The target is a HEAT repeat domain-containing protein from Enterobacter: MEILMEHDVVTRLIELTRKSDNRIAVSAIYALGEGAPTTREVIARLLELTNKADPELAAASASALGRIFRRR

Starting antibody Fv (chains numbered sequentially and prefixed H: and L:, target residues unprefixed): VH: QVQLVQSGAEVKKPGSSVKVSCKASGGTSNYQLIIWVRQAPGQGLEWMGRILPTLGAANYAQKFQGRVTITADKSTTTAYMELSSLRSEDTAVYYCARDDLRQPDGGIDDWGQGTLVTVSS VL: DIQMTQSPSTLSASVGDRVTITCRASQSVSSGLAWYQQKPGKAPKLLIYKASTLQSGVPSRFSGSGSGTEFTLTISSLQPDDFATYYCQQLFYAPETFGQGTKLEIK

Predicted complex (target, then binder):
Amino acid sequence: MEILMEHDVVTRLIELTRKSDNRIAVSAIYALGEGAPTTREVIARLLELTNKADPELAAASASALGRIFRRR
Amino acid sequence: QVQLVQSGAEVKKPGSSVKVSCKASGGTSNYQLIIWVRQAPGQGLEWMGRILPTLGAANYAQKFQGRVTITADKSTTTAYMELSSLRSEDTAVYYCARDDLRQPDGGIDDWGQGTLVTVSS
Amino acid sequence: DIQMTQSPSTLSASVGDRVTITCRASQSVSSGLAWYQQKPGKAPKLLIYKASTLQSGVPSRFSGSGSGTEFTLTISSLQPDDFATYYCQQLFYAPETFGQGTKLEIK
């Protein structure tokens, strides 16, 4: 069973998804997909990102959403 | 005006399955989860699972894993909950509810009317 | 799963009384806690969300407090319409579990 992230780590990763440098934001998005619990906060942020005009963030977020629902 | 309208009451035999529908009207969006909660007679509320209709992705409480399947049809704005291998302890009112993730710290304020499922021989 | 424990299970009180219901989580749920009122034959009605925020249309005699693992719902002056069962629900982690309920009976 995969160990899920502590809330403080989730909060920090969500903050990093707001960074203007896409390398940082995409890395944070993928980290959420790998280890974040499927909380309303995480789902909401990833959904918001799928609606962004930036296709790189949207694609990463769609992938992360699929990944967190497949866990559990 | 937002409403969740559920299918009617059902009487089922042990070992069979039931599929309850939940049709949403007004205000649907890609930010909504549909949650399923049940309540046995005289008992408390029990969270069963939820679905994100935009992805068709669902997750379930461990107690129901393997017996429950939650699905959604975006074209009809209807979610379904199917519970298999029914037993008498599955007799309950089954509710659907809407969780609007535009406010992810909000509560669950939009509930269906409930569907009574009675499991008896 | 996070266990939610309400106390008391049953509470008898008179109109005008101040009533307090407690909900304890088995691990921190931050402020992701909601309170519901349910009358027989009806779906639950949201009263409080985010531990202390009053839902629109809910009378101001209802209030909520707490964070982490300990939460309270308070009715400052009990009215006849407040006869019901009350549930807490944590909305922080799935499964988003409910407390077992508190039945409030009017004397």

All structures and effects on binding described here are computational predictions, not measurements.

## Step 1: H:N30M + H:D99E

H:N30M + H:D99E is predicted to impair binding relative to the starting design, which stays the running best. H:M30 gains packing on L47, but H:E99 lies against R40 without the aspartate's salt bridge, and H:Y31 loses its hydrogen bond to N51. These polar losses may outweigh the new contacts, though neither mutation is tested alone.

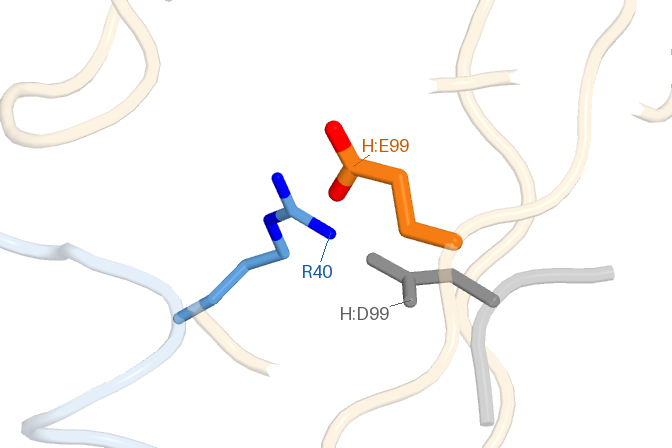
H:D99E beside target R40, with the old side chain gray, the new one orange and the target blue. Each close-up shows one of several predicted models, with close polar atoms joined by dashes; the text goes by what most predictions agree on, which may be fewer bonds.

## Step 2: H:A57L

H:A57L is expected to enhance affinity and is carried forward. In CDR-H2, alanine reaches only F69, whereas leucine also covers L65 and G66. The larger hydrophobic side chain probably fills space over this nonpolar stretch of helix, where the target's glycine leaves room.

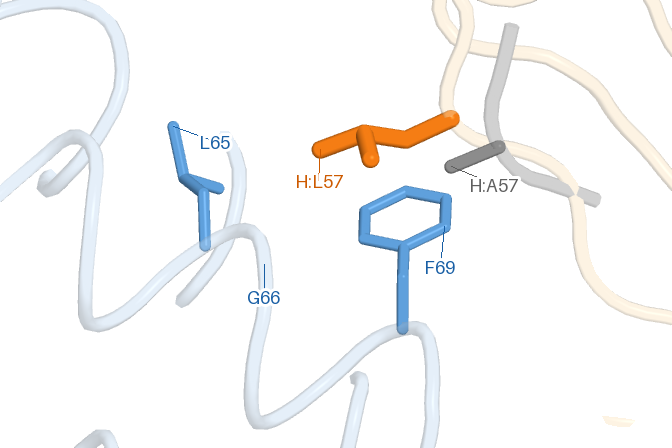
H:A57L with target L65, G66 and F69.

## Step 3: H:G106T + L:L91E

H:G106T + L:L91E underperforms the running best in silico and is dropped. L:E91 replaces leucine's packing on R40 with a salt bridge, while H:T106 gives up glycine's backbone hydrogen bond to the same arginine. L:Y93 also loses contact with T39. The added charge pair apparently cannot compensate.

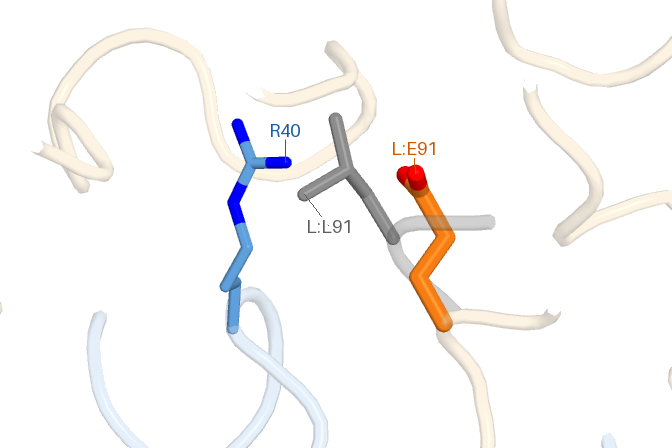
L:L91E next to target R40.

## Step 4: H:G106R + L:F92L

H:G106R + L:F92L leaves predicted binding about the same and is not adopted. H:R106 preserves the CDR-H3 backbone bond to R40. In CDR-L3, phenylalanine's packing on target H7 gives way to a leucine that only grazes T39, suggesting that the histidine contact is dispensable.

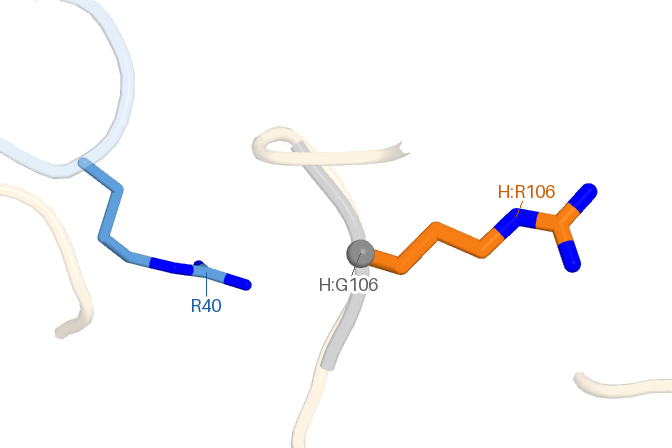
H:G106R next to target R40.

## Step 5: H:G107P + L:Y93K

H:G107P + L:Y93K is expected to hurt, so the running best stands. L:K93 contacts target L4 instead of lying across P37 and T39 as tyrosine does. H:P107, like glycine, hardly meets R40. Either the lost aromatic packing or proline's constraint on CDR-H3 could be responsible.

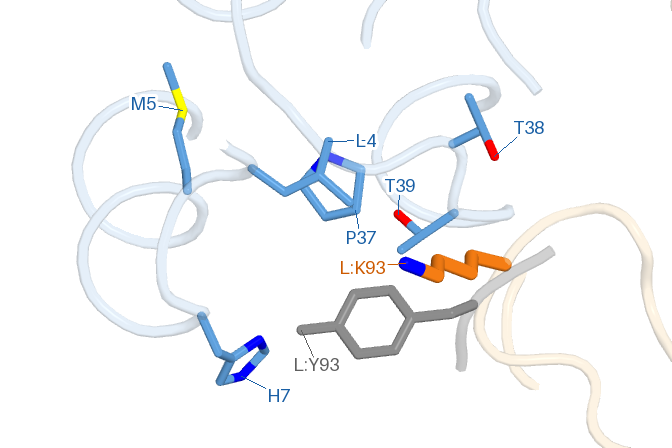
L:Y93K among target L4, M5, H7, P37, T38 and T39.

## Step 6: H:N30S

With H:N30S, expected affinity is essentially unchanged, and asparagine stays. This CDR-H1 position exchanges a marginal contact with L47 for a hydrogen bond to N51. Such a bond may do little more than replace bonds to water.

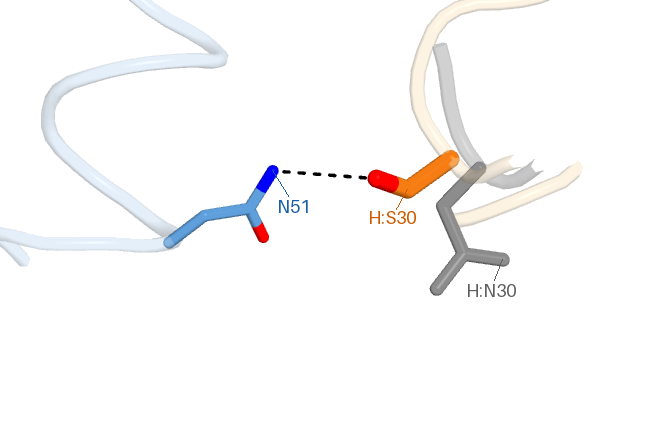
H:N30S beside target N51.

## Step 7: H:L52W

H:L52W is far inferior by the score and is discarded. Tryptophan keeps leucine's contacts with L47 and F69 and also packs against L65. Elsewhere, H:D99 and H:P104 lose packing on R40, and the hydrogen bond to N51 passes from H:Y31 to H:N30. The bulky ring in CDR-H2 probably shifts how the neighboring loops sit.

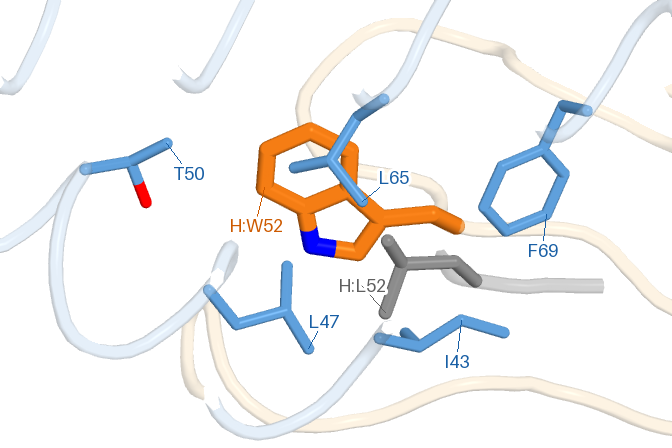
H:L52W among target I43, L47, T50, L65 and F69.

## Step 8: H:G106L

H:G106L is expected to reduce affinity and is not kept. Leucine makes the same backbone hydrogen bond to R40 as glycine, so the contacts do not explain the decline.

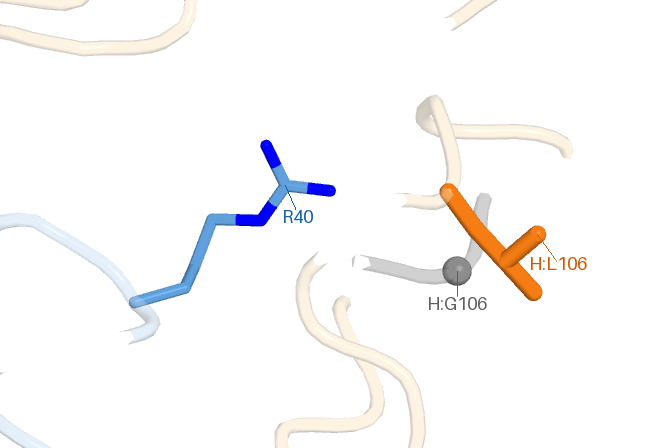
H:G106L beside target R40.

## Step 9: H:L101Y

H:L101Y is predicted to impair binding severely, and leucine stays. Tyrosine extends this CDR-H3 contact from R40 and A44 to I43 and L47. However, H:P104 loses its backbone bond to R40, H:L57 leaves G66 and L:Y93 leaves T39. As in step 7, a large ring seems to gain local contact at the expense of the overall fit.

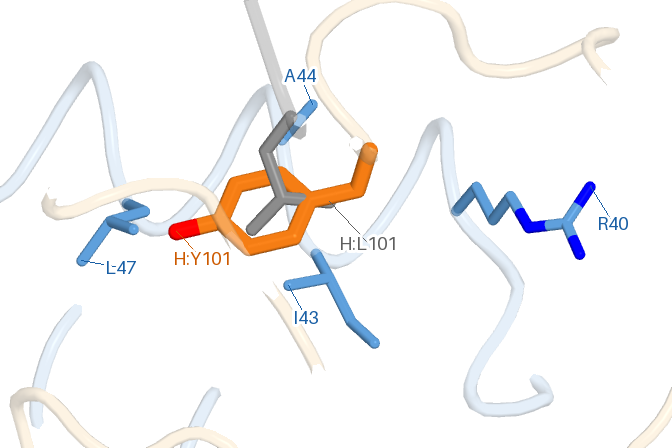
H:L101Y with target R40, I43, A44 and L47.

## Step 10: H:N30P + H:L101E

H:N30P + H:L101E underperforms by a wide margin in silico and is rejected. The binder cannot be placed reliably, so its new contacts are unknown. Glutamate may be poorly suited to where leucine lies against R40 and A44, or proline may distort CDR-H1, where asparagine only skims L47.

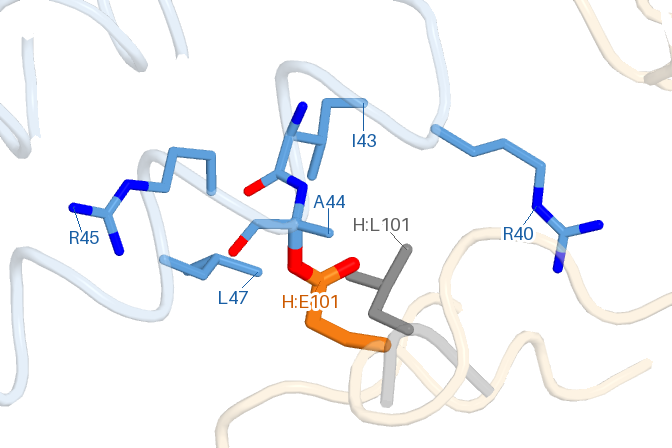
H:L101E with target R40, I43, A44, R45 and L47.

## Step 11: H:Y31S

H:Y31S is about level with the running best by the score and is not retained. Tyrosine rests on L47 and E48 and hydrogen bonds to N51, while serine scarcely reaches L47. These CDR-H1 contacts appear to bring little net benefit.

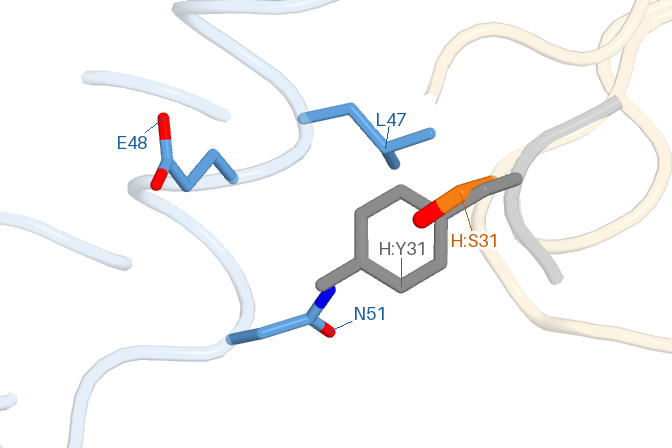
H:Y31S near target L47, E48 and N51.

## Step 12: H:T54A + L:Y93N

H:T54A + L:Y93N is predicted to improve binding, and both mutations enter the running best. H:A54 retains threonine's packing on L47. L:N93 trades P37 and T39 for contact with target L4 and hydrogen bonds to both the backbone and side chain of T38. Meanwhile, H:R50 switches from T38's backbone to its side chain, and H:P104 loses its bond to R40. A compact amide plausibly suits this target loop, though the alanine may also contribute.

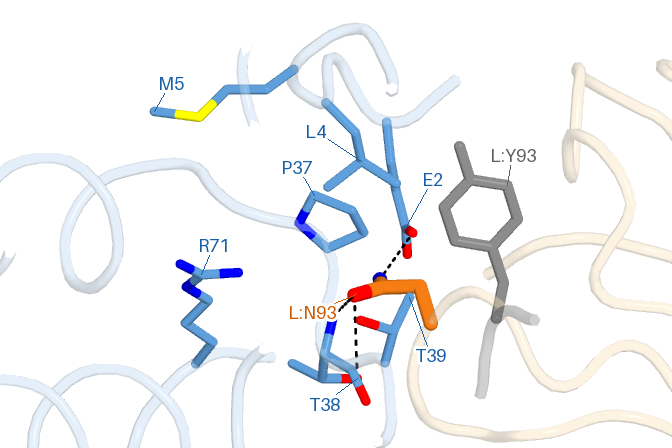
L:Y93N among target E2, L4, M5, P37, T38, T39 and R71.

## Step 13: L:L91E + L:F92Y

L:L91E + L:F92Y makes little difference to predicted affinity and is left out. L:E91, like leucine, merely brushes T39 and this time forms no salt bridge. L:Y92 keeps phenylalanine's contacts, adds packing on T39 and gains hydrogen bonds to the target backbone at M5, H7 and T39. The cost of removing water from polar groups may offset these additions.

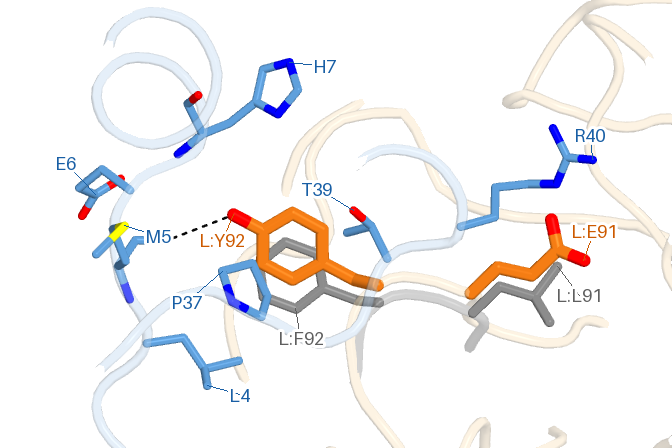
L:L91E + L:F92Y with target L4, M5, H7, P37, T39 and R40.

## Step 14: H:G106T

On its own, H:G106T is roughly neutral in silico, and the running best is unchanged. Threonine again forfeits the backbone bond to R40, so that bond appears dispensable in this background.

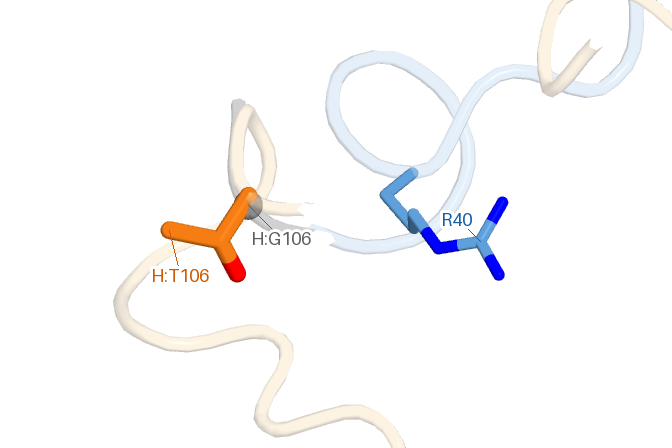
H:G106T near target R40.

## Step 15: H:Y31I + H:L101S

H:Y31I + H:L101S is expected to reduce affinity and is set aside. Neither new residue holds a stable contact, leaving tyrosine's site on L47, E48 and N51 and leucine's on R40, I43 and A44. H:D105 also approaches the like-charged E41. Since step 11 tolerates removing the tyrosine, losing H:L101 is the likelier cause, although it is not isolated.

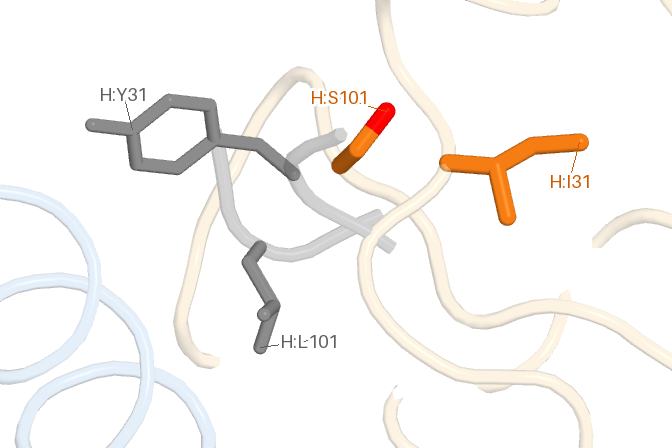
H:Y31I + H:L101S, with the old binder laid onto the new pose and no target residue close enough to draw.

## Step 16: H:G106S + H:G107S

H:G106S + H:G107S outperforms the running best in silico and replaces it. Local contacts hardly change: H:S106 keeps the backbone bond to R40, and H:S107 stays peripheral. Elsewhere, H:L33 and H:L52 take over I43 from H:L101, H:R50 regains T38's backbone, and packing on E41 and E48 disappears. Replacing two flexible glycines may settle CDR-H3 into a better fit, but the serines' separate roles are unresolved.

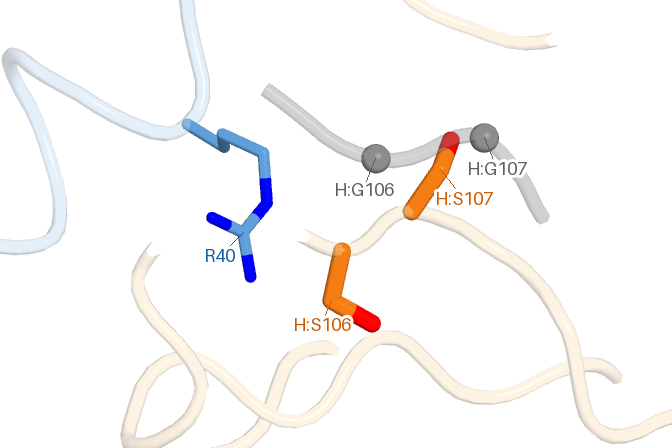
H:G106S + H:G107S beside target R40.

## Step 17: H:N59Y + L:S30G

H:N59Y + L:S30G is expected to hurt greatly and is dropped. H:Y59 keeps asparagine's F69 contact, reaches R71 and R72, and bonds to R72's backbone. In CDR-L1, L:G30 loses serine's faint contact with target H7. H:L52 cedes I43 to H:L101 and H:L57 leaves G66, so the tyrosine may displace CDR-H2, although the glycine could share the blame.

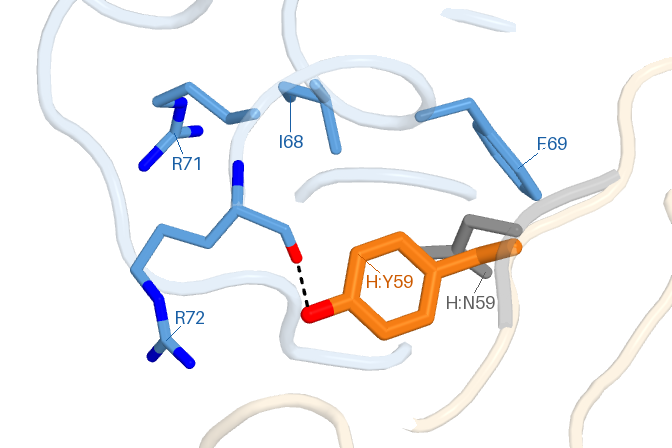
H:N59Y with target I68, F69, R71 and R72.

## Step 18: H:L57E + H:A58I

By the score, H:L57E + H:A58I is far inferior and is not kept. H:E57 retains F69 and forms a salt bridge with R70 but abandons L65 and G66. H:I58, like alanine, only grazes F69. H:L33 and H:L52 both lose I43, and H:L52 also loses L65. A charge pair is probably a poor substitute for this hydrophobic packing, though the isoleucine's effect is not separated.

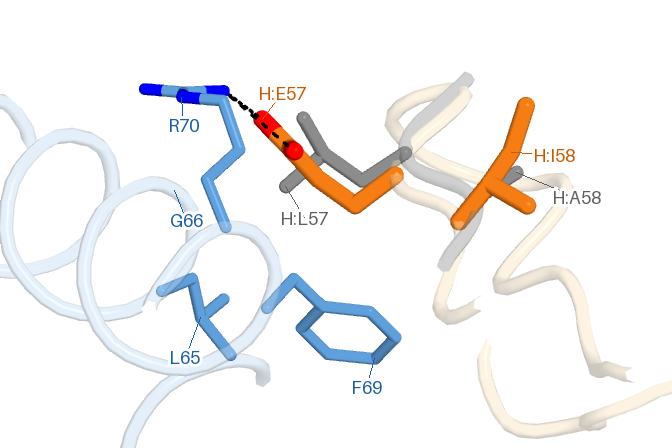
H:L57E + H:A58I with target L65, G66, F69 and R70.

## The final design

The overall best comes from step 16, carries H:T54A + H:A57L + H:G106S + H:G107S + L:Y93N, and is predicted to bind far better than the start, with a confidently modelled interface.

Its sequence: VH: QVQLVQSGAEVKKPGSSVKVSCKASGGTSNYQLIIWVRQAPGQGLEWMGRILPALGLANYAQKFQGRVTITADKSTTTAYMELSSLRSEDTAVYYCARDDLRQPDSSIDDWGQGTLVTVSS VL: DIQMTQSPSTLSASVGDRVTITCRASQSVSSGLAWYQQKPGKAPKLLIYKASTLQSGVPSRFSGSGSGTEFTLTISSLQPDDFATYYCQQLFNAPETFGQGTKLEIK

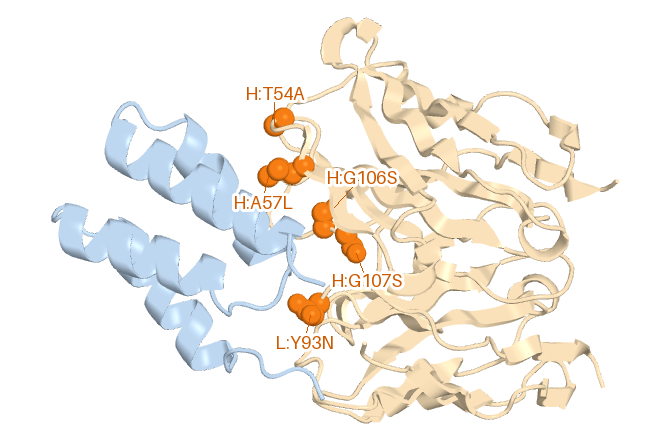
The whole final complex, with the target pale blue, the binder pale orange and the side chains that differ from the start as orange spheres.

## What the predictions favor

The predictions favor medium-sized aliphatic side chains on the helical surface formed by I43, A44, L47, L65, G66 and F69. H:L52, H:L57 and H:L101 appear to carry this packing, supported by H:L33 and H:L55.

R40 is held by the H:D99 salt bridge and CDR-H3 backbone hydrogen bonds, with the small, polar H:S106 and H:S107 the preferred pair among those tried. T38 is met by hydrogen bonds from H:R50, L:N93 and the CDR-L3 backbone. H:N30, H:Y31 and L:F92 tolerate some substitution without predicted gain.

The predictions argue against large aromatics in place of H:L52 or H:L101. On the less direct evidence of paired mutations, they also disfavor charge at H:L57 or H:L101, shrinking H:L101, lengthening H:D99 and enlarging H:N59. Added contacts are a poor guide to predicted affinity here, especially when existing packing is lost in exchange.